Editing a nanobody against a CheY-like receiver domain

The target was a response regulator receiver domain protein (CheY-like) from Methanomicrobiales.

Target sequence: MAYRILLMDDEPAICEITGILLKKLGYDPTIAVTGEEALAEYKKGRENGNPYDVIILDLTIPGGMGGREVISIIRESDPDVKVLVSSGDLSDPAIISYADYGFSGVLAKPYNKVGLDQAIKSVLSS

Starting nanobody: EVQLVESGGGVVQPGGSLRLSCVASRIISSDNYMAWYRQTPGNQRDWLATITDRRKQVYADSVKGRFTVSRDNAKNTVYLQMNSLRPEDTALYYCRDIDDNYWGQGTLVTVSS

Co-folded model of the target and the binder:
Amino acid sequence: MAYRILLMDDEPAICEITGILLKKLGYDPTIAVTGEEALAEYKKGRENGNPYDVIILDLTIPGGMGGREVISIIRESDPDVKVLVSSGDLSDPAIISYADYGFSGVLAKPYNKVGLDQAIKSVLSS
Amino acid sequence: EVQLVESGGGVVQPGGSLRLSCVASRIISSDNYMAWYRQTPGNQRDWLATITDRRKQVYADSVKGRFTVSRDNAKNTVYLQMNSLRPEDTALYYCRDIDDNYWGQGTLVTVSS
């Protein structure tokens, strides 16, 4: 069974490229382009007994819920799901102190296939 | 089928307050997440606030500290208390049931002196 990965990012190029990379790595990706879609997918997986193994949240979504807001909602009822926060701004407190926000790890932008795989495996093994 | 109806919009002076209501035509599951958005002409709807089934509230930075979302499941109603209103808050305000993807028709808020 392939690990199920939920990716939240509003940039079409990132979603397309990362989706391809995840499939090549043997993961089962689902893409959400908004925080609302990510939350709906997350809840649906839990309710159907088929939860995501790793969630990757872009820190900032213009005009919508970003990674900070989404993780605070998820952790209200789920302390265990593995969540990576992704950002190009590595000086942000949510990146520096990611565990305090409820994140399991960081996926720094830009990333390639190796970096993506390493970040996912790191949170799955922890 | 669920219909969401917003009300409470109107004209208010800067610094004023309004309380918006969003009433569902049928009982909304208490497990559903509910949210408020606003829209100005020519722009997409901007998320403002979400309230979860356990009444956790999250807010966009632009309204944090000024707006409060709440819910009364017995009345099938979600509220948005808007304080310290600014001209920039002038918009059409929508509520949304996130889980089932229902939207209201909107209620207009105008903030002008």
């Amino acid at each position: 069974m392939a690990y199920r990965i939920l990716l939240m990012d509003d940039e079409p190029a990132i979603c397309e490229i990362t989706g391809i990379l995840l499939k090549k790595l043997g993961y089962d990706p689902t893409i959400a382009v908004t925080g609302e879609e990510a939350l709906a997918e997350y809840k649906k997986g839990r309710e159907n007994g088929n939860p995501y193994d790793v969630i990757i949240l872009d820190l900032t979504i213009p005009g919508g819920m970003g990674g900070r807001e989404v993780i605070s909602i998820i952790r209200e009822s789920d302390p265990d799901v593995k969540v990576l926060v992704s950002s190009g701004d590595l000086s942000d407190p949510a990146i520096i102190s990611y565990a305090d926000y409820g994140f399991s790890g960081v996926l720094a932008k830009p990333y390639n296939k190796v970096g993506l795989d390493q970040a996912i495996k790191s949170v799955l093994s922890s | 089928e669920v219909q969401l109806v917003e009300s409470g919009g109107g004209v208010v002076q800067p610094g004023g307050s309004l309380r918006l209501s969003c009433v569902a035509s049928r009982i909304i599951s208490s497990d559903n997440y509910m949210a408020w958005y606003r829209q100005t002409p020519g722009n997409q709807r901007d998320w403002l606030a979400t309230i979860t089934d356990r009444r956790k509230q999250v807010y966009a930075d632009s309204v944090k500290g000024r707006f409060t979302v709440s819910r009364d499941n017995a009345k099938n109603t979600v509220y948005l208390q808007m304080n310290s209103l600014r001209p920039e808050d002038t918009a059409l305000y929508y509520c949304r049931d996130i889980d089932d993807n229902y939207w209201g028709q909107g209620t207009l808020v105008t903030v002008s002196s």

All structures and outcomes here were computed rather than measured, so read every effect on binding as a prediction.

Round 1 tried Thr50Asn + Thr52Asp + Lys56Arg in the binder's CDR2, and the modelled interface deteriorated sharply. Thr52 had rested against target Ile73 and hydrogen-bonded to target Glu76. The variant could not be placed reliably, so repulsion between Asp52 and that glutamate is only a plausible contributor. The starting design remained the incumbent.

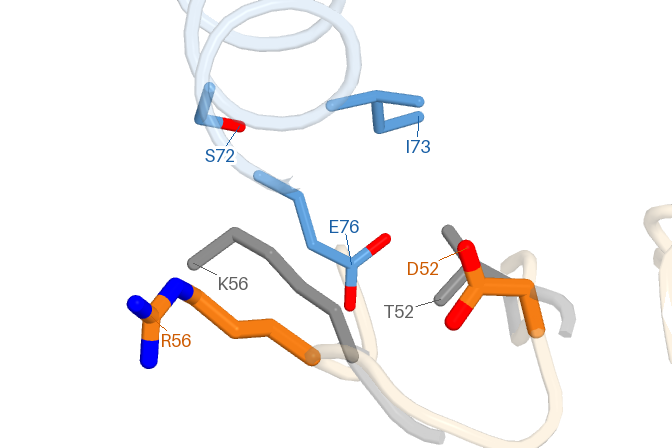
Lys56Arg and Thr52Asp overlaid on the earlier pose, with old side chains gray, new ones orange, and target Ser72, Ile73 and Glu76 blue. These views use one predicted model apiece and draw its polar contacts as dashes; some don't hold up in repeat predictions, and the text doesn't count them.

In round 2, Thr50Asn + Thr52Val + Arg96Glu had a strongly negative predicted effect and was dropped. No dependable pose emerged. Valine lacks threonine's hydrogen-bonding hydroxyl, and Glu96 put an acid where the CDR3 arginine had lain against target Glu36; either could have hurt.

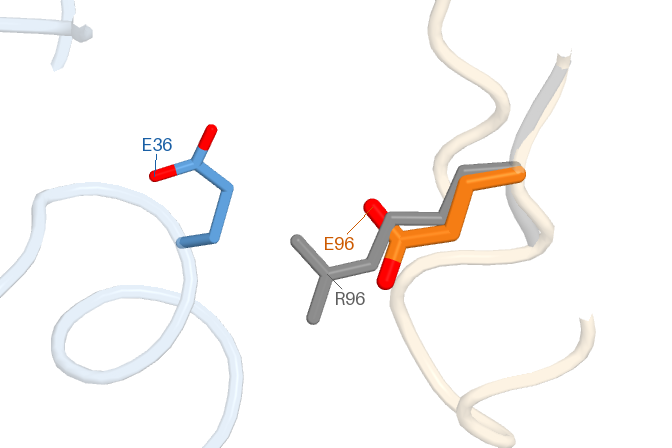
Arg96Glu overlaid on the earlier pose beside target Glu36.

Round 3, Asp53Asn + Arg55Gly in CDR2, improved the modelled interface and gave a new incumbent. Asp53 had sat close to the like charge of target Glu76, whereas neutral Asn53 merely brushed it. Position 55 made little contact either way, and binder Lys56 gained a backbone hydrogen bond to Glu76. Relief of repulsion is a reasonable reading, though glycine may also have let the loop adjust.

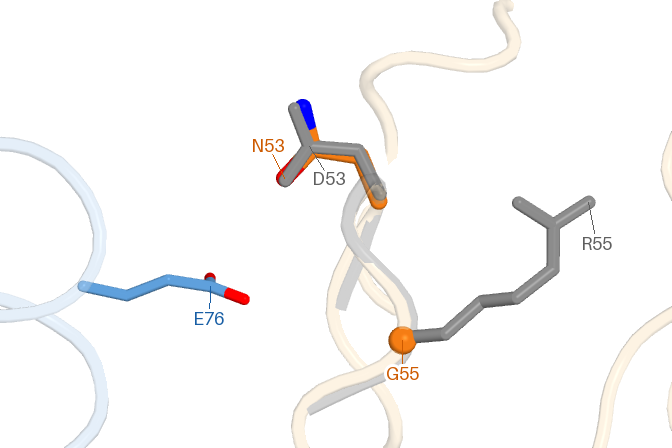
Asp53Asn and Arg55Gly near target Glu76.

Ser29Pro + Asp31Asn in CDR1 left predicted affinity essentially unchanged in round 4. Neither residue at position 29 engaged the target steadily, and Asn31 kept the backbone hydrogen bond that Asp31 had made to target Lys43. The incumbent stayed.

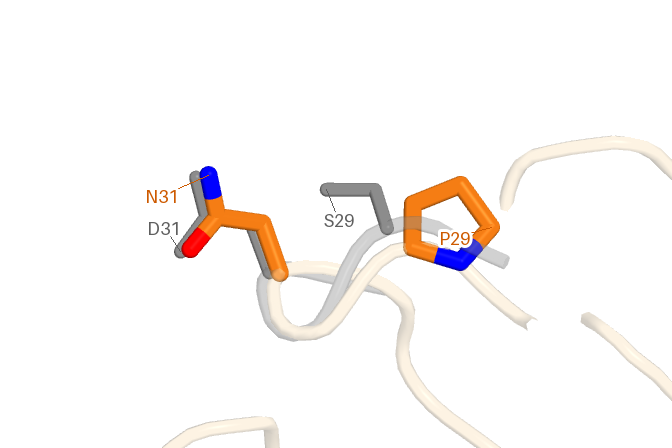
Asp31Asn and Ser29Pro, with no target residue near enough to draw.

Round 5 paired Ser29Pro + Asn53Asp, which was expected to reduce affinity and was not kept. Binder Arg54 gained contact with target Ser77, but an acid again faced target Glu76, and binder Asp31 now lay near target Glu47. This fitted the repulsion idea without isolating it.

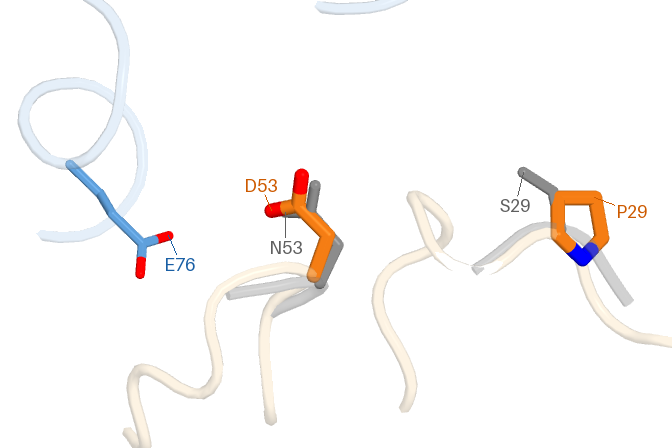
Asn53Asp and Ser29Pro with target Glu76.

With Asp31Arg + Tyr33Glu + Thr50Leu in round 6, the modelled interface deteriorated badly, and the incumbent stood. Tyr33 in CDR1 had covered target Leu39, Lys43 and Ile73, and Thr50 had also touched Ile73. A carboxylate probably suits that largely hydrophobic patch poorly, although there was no trustworthy pose to check.

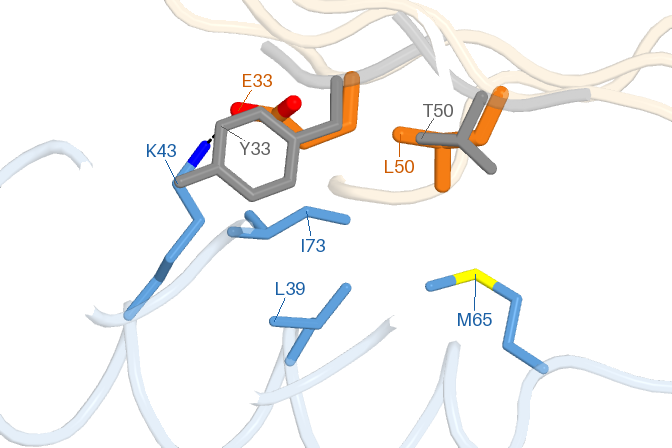
Tyr33Glu and Thr50Leu with target Leu39, Lys43, Met65 and Ile73.

The predicted effect of round 7, Tyr33Asp + Asn53Tyr + Arg54Lys, was also strongly negative, and the edits were discarded. The binder found no convincing placement. Replacing its aromatic ring with an acid was again a suspect, but the other two edits changed side chains beside target Glu76 and could share the blame.

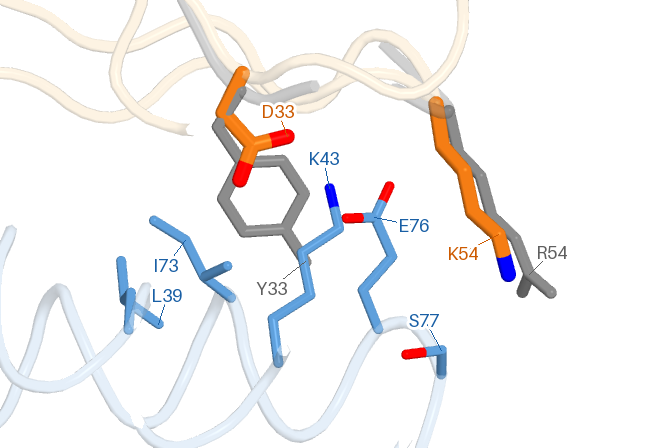
Tyr33Asp and Arg54Lys with target Leu39, Lys43, Ile73, Glu76 and Ser77.

Round 8 introduced Asn32Phe + Thr52Ile + Arg96Gln, a set expected to reduce affinity greatly. In the incumbent, which was retained, Asn32 grazed target Lys43, Thr52 hydrogen-bonded to target Glu76, and Arg96 formed a salt bridge with target Glu36. The variant's pose was uncertain, perhaps because both the hydroxyl and the positive charge were gone.

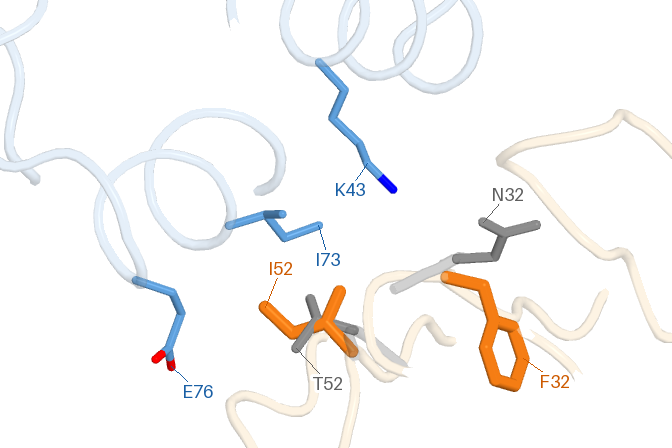
Thr52Ile and Asn32Phe with target Lys43, Ile73 and Glu76.

In round 9, Asp31Trp + Arg54Thr + Ile98His made the modelled interface deteriorate and was rejected. Thr54 hydrogen-bonded to target Glu76, and His98 in CDR3 to the backbone of target Glu36 and Glu37, where their predecessors had only packed. However, Trp31 lost the bond to target Lys43, binder Lys56 lost its backbone bond, and binder Thr52 and Arg96 lost packing against their glutamates. The new bonds apparently did not repay those losses.

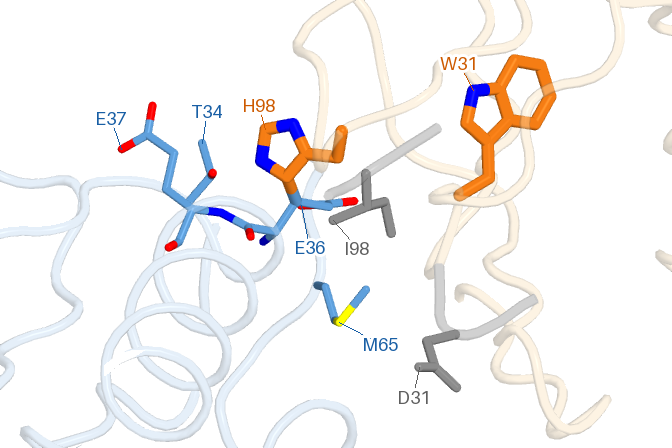
Ile98His and Asp31Trp with target Thr34, Glu36, Glu37 and Met65.

Tyr33Asn + Thr50Gln + Ile98Met followed in round 10, with a large negative predicted effect that left the incumbent in place. All three original side chains had packed against the target, and the variant had no reliable pose. A small polar residue at 33 would presumably cover target Leu39 and Ile73 poorly, even without a charge.

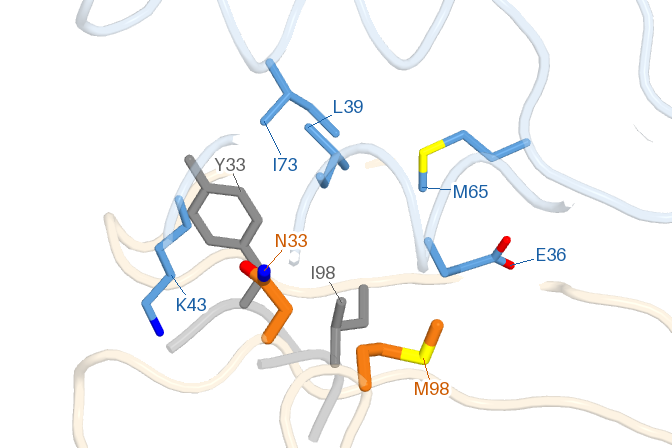
Tyr33Asn and Ile98Met with target Glu36, Leu39, Lys43, Met65 and Ile73.

Round 11 combined Asp31Met + Thr52His + Asn53Arg, and the modelled interface deteriorated severely, so nothing was carried forward. Histidine may be too bulky for threonine's place against target Ile73 and Glu76, but without a credible pose the cause stayed open.

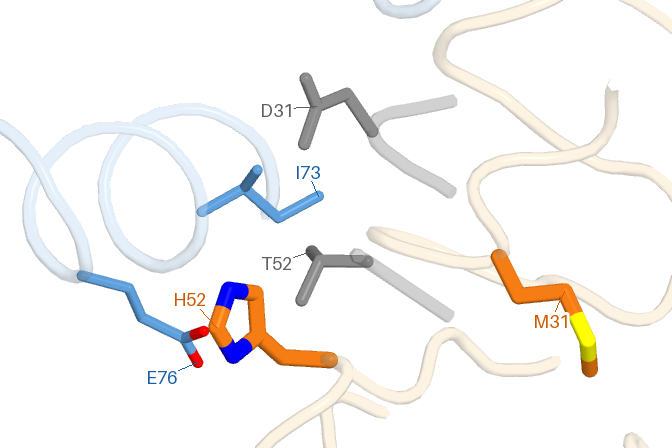
Thr52His and Asp31Met with target Ile73 and Glu76.

Round 12 combined Ser30Asn + Asp31Ser + Asn32Asp in CDR1, was expected to enhance affinity greatly, and became the incumbent. Where Asn32 had only skimmed target Lys43, Asp32 packed against it and formed a salt bridge, despite lying near target Glu47. Positions 30 and 31 now had no steady contact, binder Tyr33 no longer packed against Lys43, and binder Thr50 gained contact with target Met65. Moving the acid one position along probably paired it better with the lysine, though no edit was tested alone.

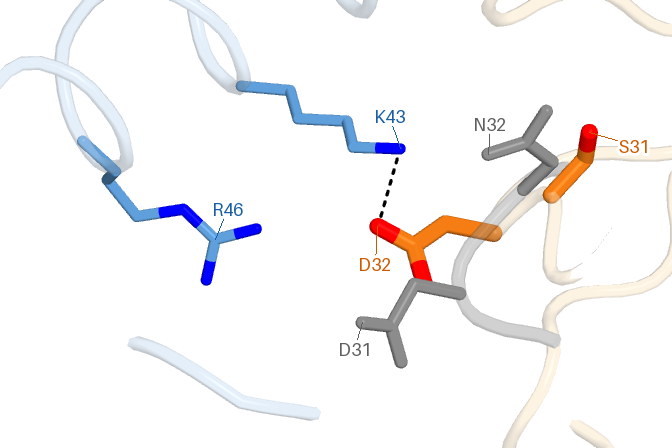
Asn32Asp and Asp31Ser with target Lys43 and Arg46.

For Asn30Ser + Asp32Ser + Tyr33Phe in round 13, the predicted effect was negative and the incumbent held. Phe33 kept the contacts with target Leu39 and Ile73 and added Lys43, to which binder Ser31 gained a backbone hydrogen bond. But Ser32 gave up the salt bridge, and binder Thr50 lost its packing against Ile73, which seem the likelier costs.

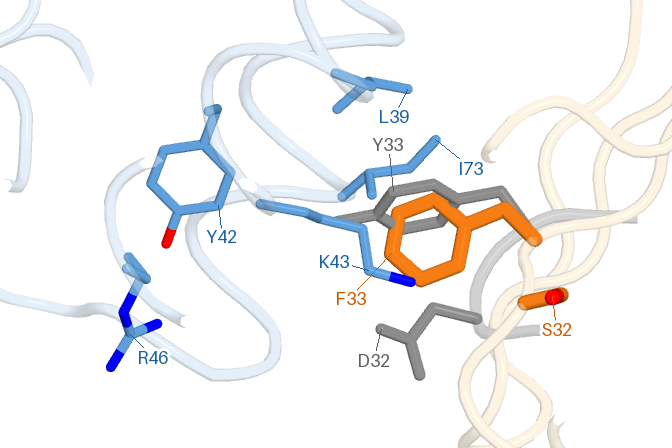
Tyr33Phe and Asp32Ser with target Leu39, Tyr42, Lys43, Arg46 and Ile73.

Round 14, Asp32Asn + Asn53Asp + Gly55Arg, was expected to reduce affinity substantially and was set aside. The salt bridge to target Lys43 disappeared, and Asp53 again sat beside target Glu76. Binder Ser31 and Tyr33 picked up contacts with Lys43, seemingly too little to offset those changes in charge.

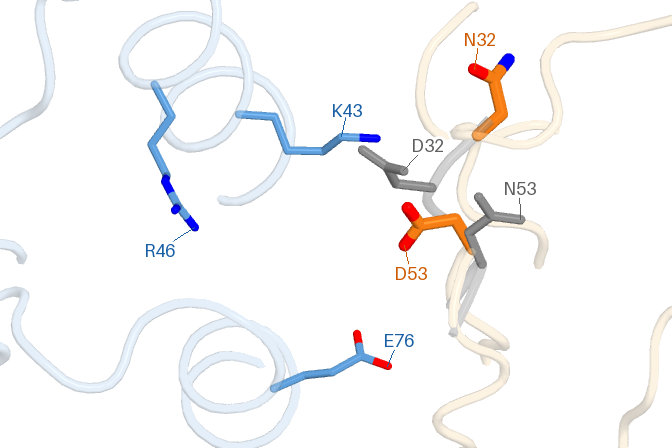
Asp32Asn and Asn53Asp with target Lys43, Arg46 and Glu76.

After Tyr33Phe + Thr52Arg + Ile98Ser in round 15, the modelled interface deteriorated markedly, and the incumbent was kept. No pose could be trusted. Arginine might look like a natural partner for target Glu76, but it may not fit at position 52, and Ser98 offered less surface for target Glu36.

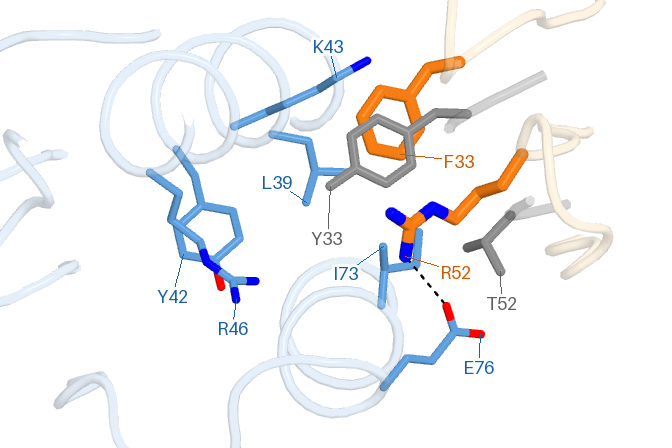
Tyr33Phe and Thr52Arg with target residues including Leu39, Lys43, Ile73 and Glu76.

In round 16, Ser29Pro + Tyr33Phe + Asp100Asn had a positive predicted effect, and all three edits were carried forward. Phe33 lay against target Leu39 and Ile73 just as tyrosine had, suggesting that the hydroxyl was dispensable. Positions 29 and 100 had no steady contact before or after, while binder Lys56 gained a hydrogen bond to target Ser72. The edited residues' own contacts did not explain the gain.

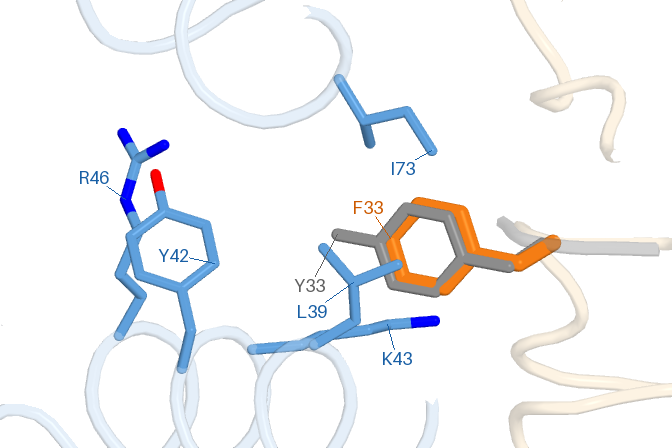
Tyr33Phe with target Leu39, Tyr42, Lys43, Arg46 and Ile73.

Round 17 tested Thr52Ile + Tyr59Ile in CDR2, which was dropped for a strongly negative predicted effect. Ile52 still touched target Ile73 and Glu76 but lost the hydrogen bond to Glu76. Binder Arg54 also lost its packing there, and binder Lys56 its backbone bond. Tyr59 had only grazed target Glu69, so the missing hydroxyl at 52 is the more likely, though unproven, cause.

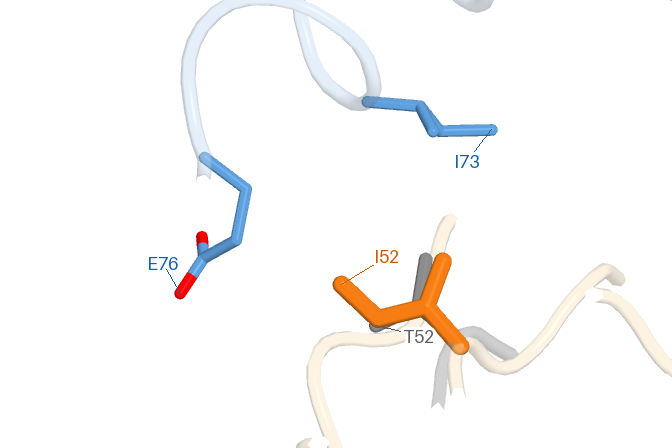
Thr52Ile with target Ile73 and Glu76.

Asn30Ser + Arg54Ser, in round 18, was expected to reduce affinity and did not displace the incumbent. Ser30 preserved a backbone hydrogen bond that Asn30 by then made to target Lys43, and Ser54 traded packing against target Glu76 for a hydrogen bond. Binder Thr50 and Thr52 each lost a packing contact, and binder Lys56 its bond to target Ser72. As in round 9, a shorter residue at 54 may have loosened its neighbours.

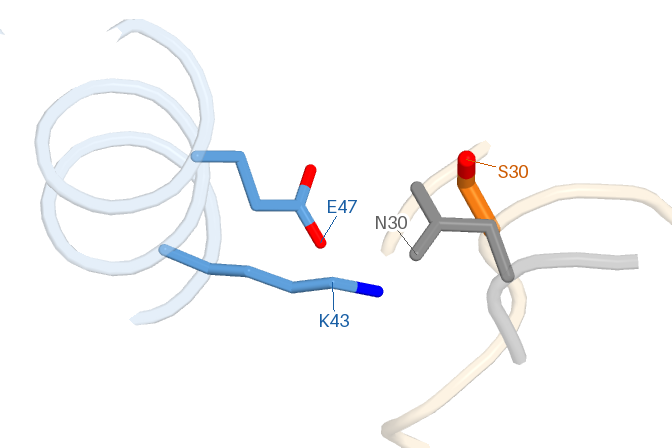
Asn30Ser with target Lys43 and Glu47.

The best design came from round 16, and its confidently modelled interface was greatly improved over the start. It carried Ser29Pro + Ser30Asn + Asp31Ser + Asn32Asp + Tyr33Phe + Asp53Asn + Arg55Gly + Asp100Asn.

Final nanobody: EVQLVESGGGVVQPGGSLRLSCVASRIIPNSDFMAWYRQTPGNQRDWLATITNRGKQVYADSVKGRFTVSRDNAKNTVYLQMNSLRPEDTALYYCRDIDNNYWGQGTLVTVSS

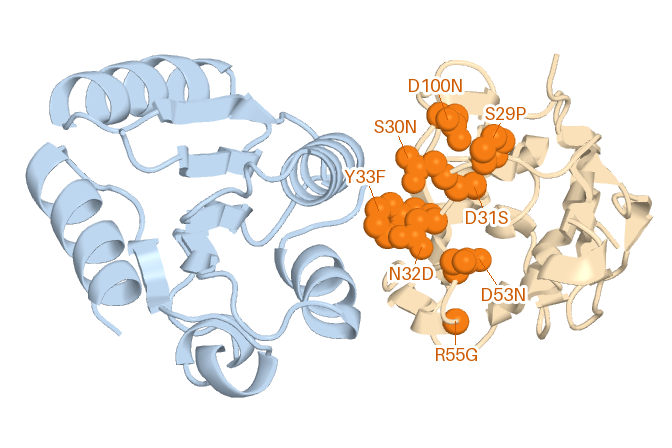
The final complex, with the target pale blue, the binder pale orange, and side chains that differ from the start as orange spheres.

Against this target, the predictions favored an aromatic residue at binder position 33 over target Leu39 and Ile73, and threonine at 52, which both packed and hydrogen-bonded to target Glu76. Around that glutamate they preferred neutral Asn53 together with Gly55, and the long Arg54. Binder Asp32 and Asp99 paired with target Lys43, while binder Arg96 and Ile98 met target Glu36. Binder Thr50 and Lys56 added further contacts, as did Tyr37, Trp47 and Val58, which were never edited.

The predictions disfavored designs with an acid at 53, no acid at 32, small or acidic residues at 33, short residues at 54, or any tested replacement for Thr50, Thr52, Arg96 or Ile98. Because the edits always came in groups, these preferences remain inferences, and a new hydrogen bond is best weighed against the contacts lost around it.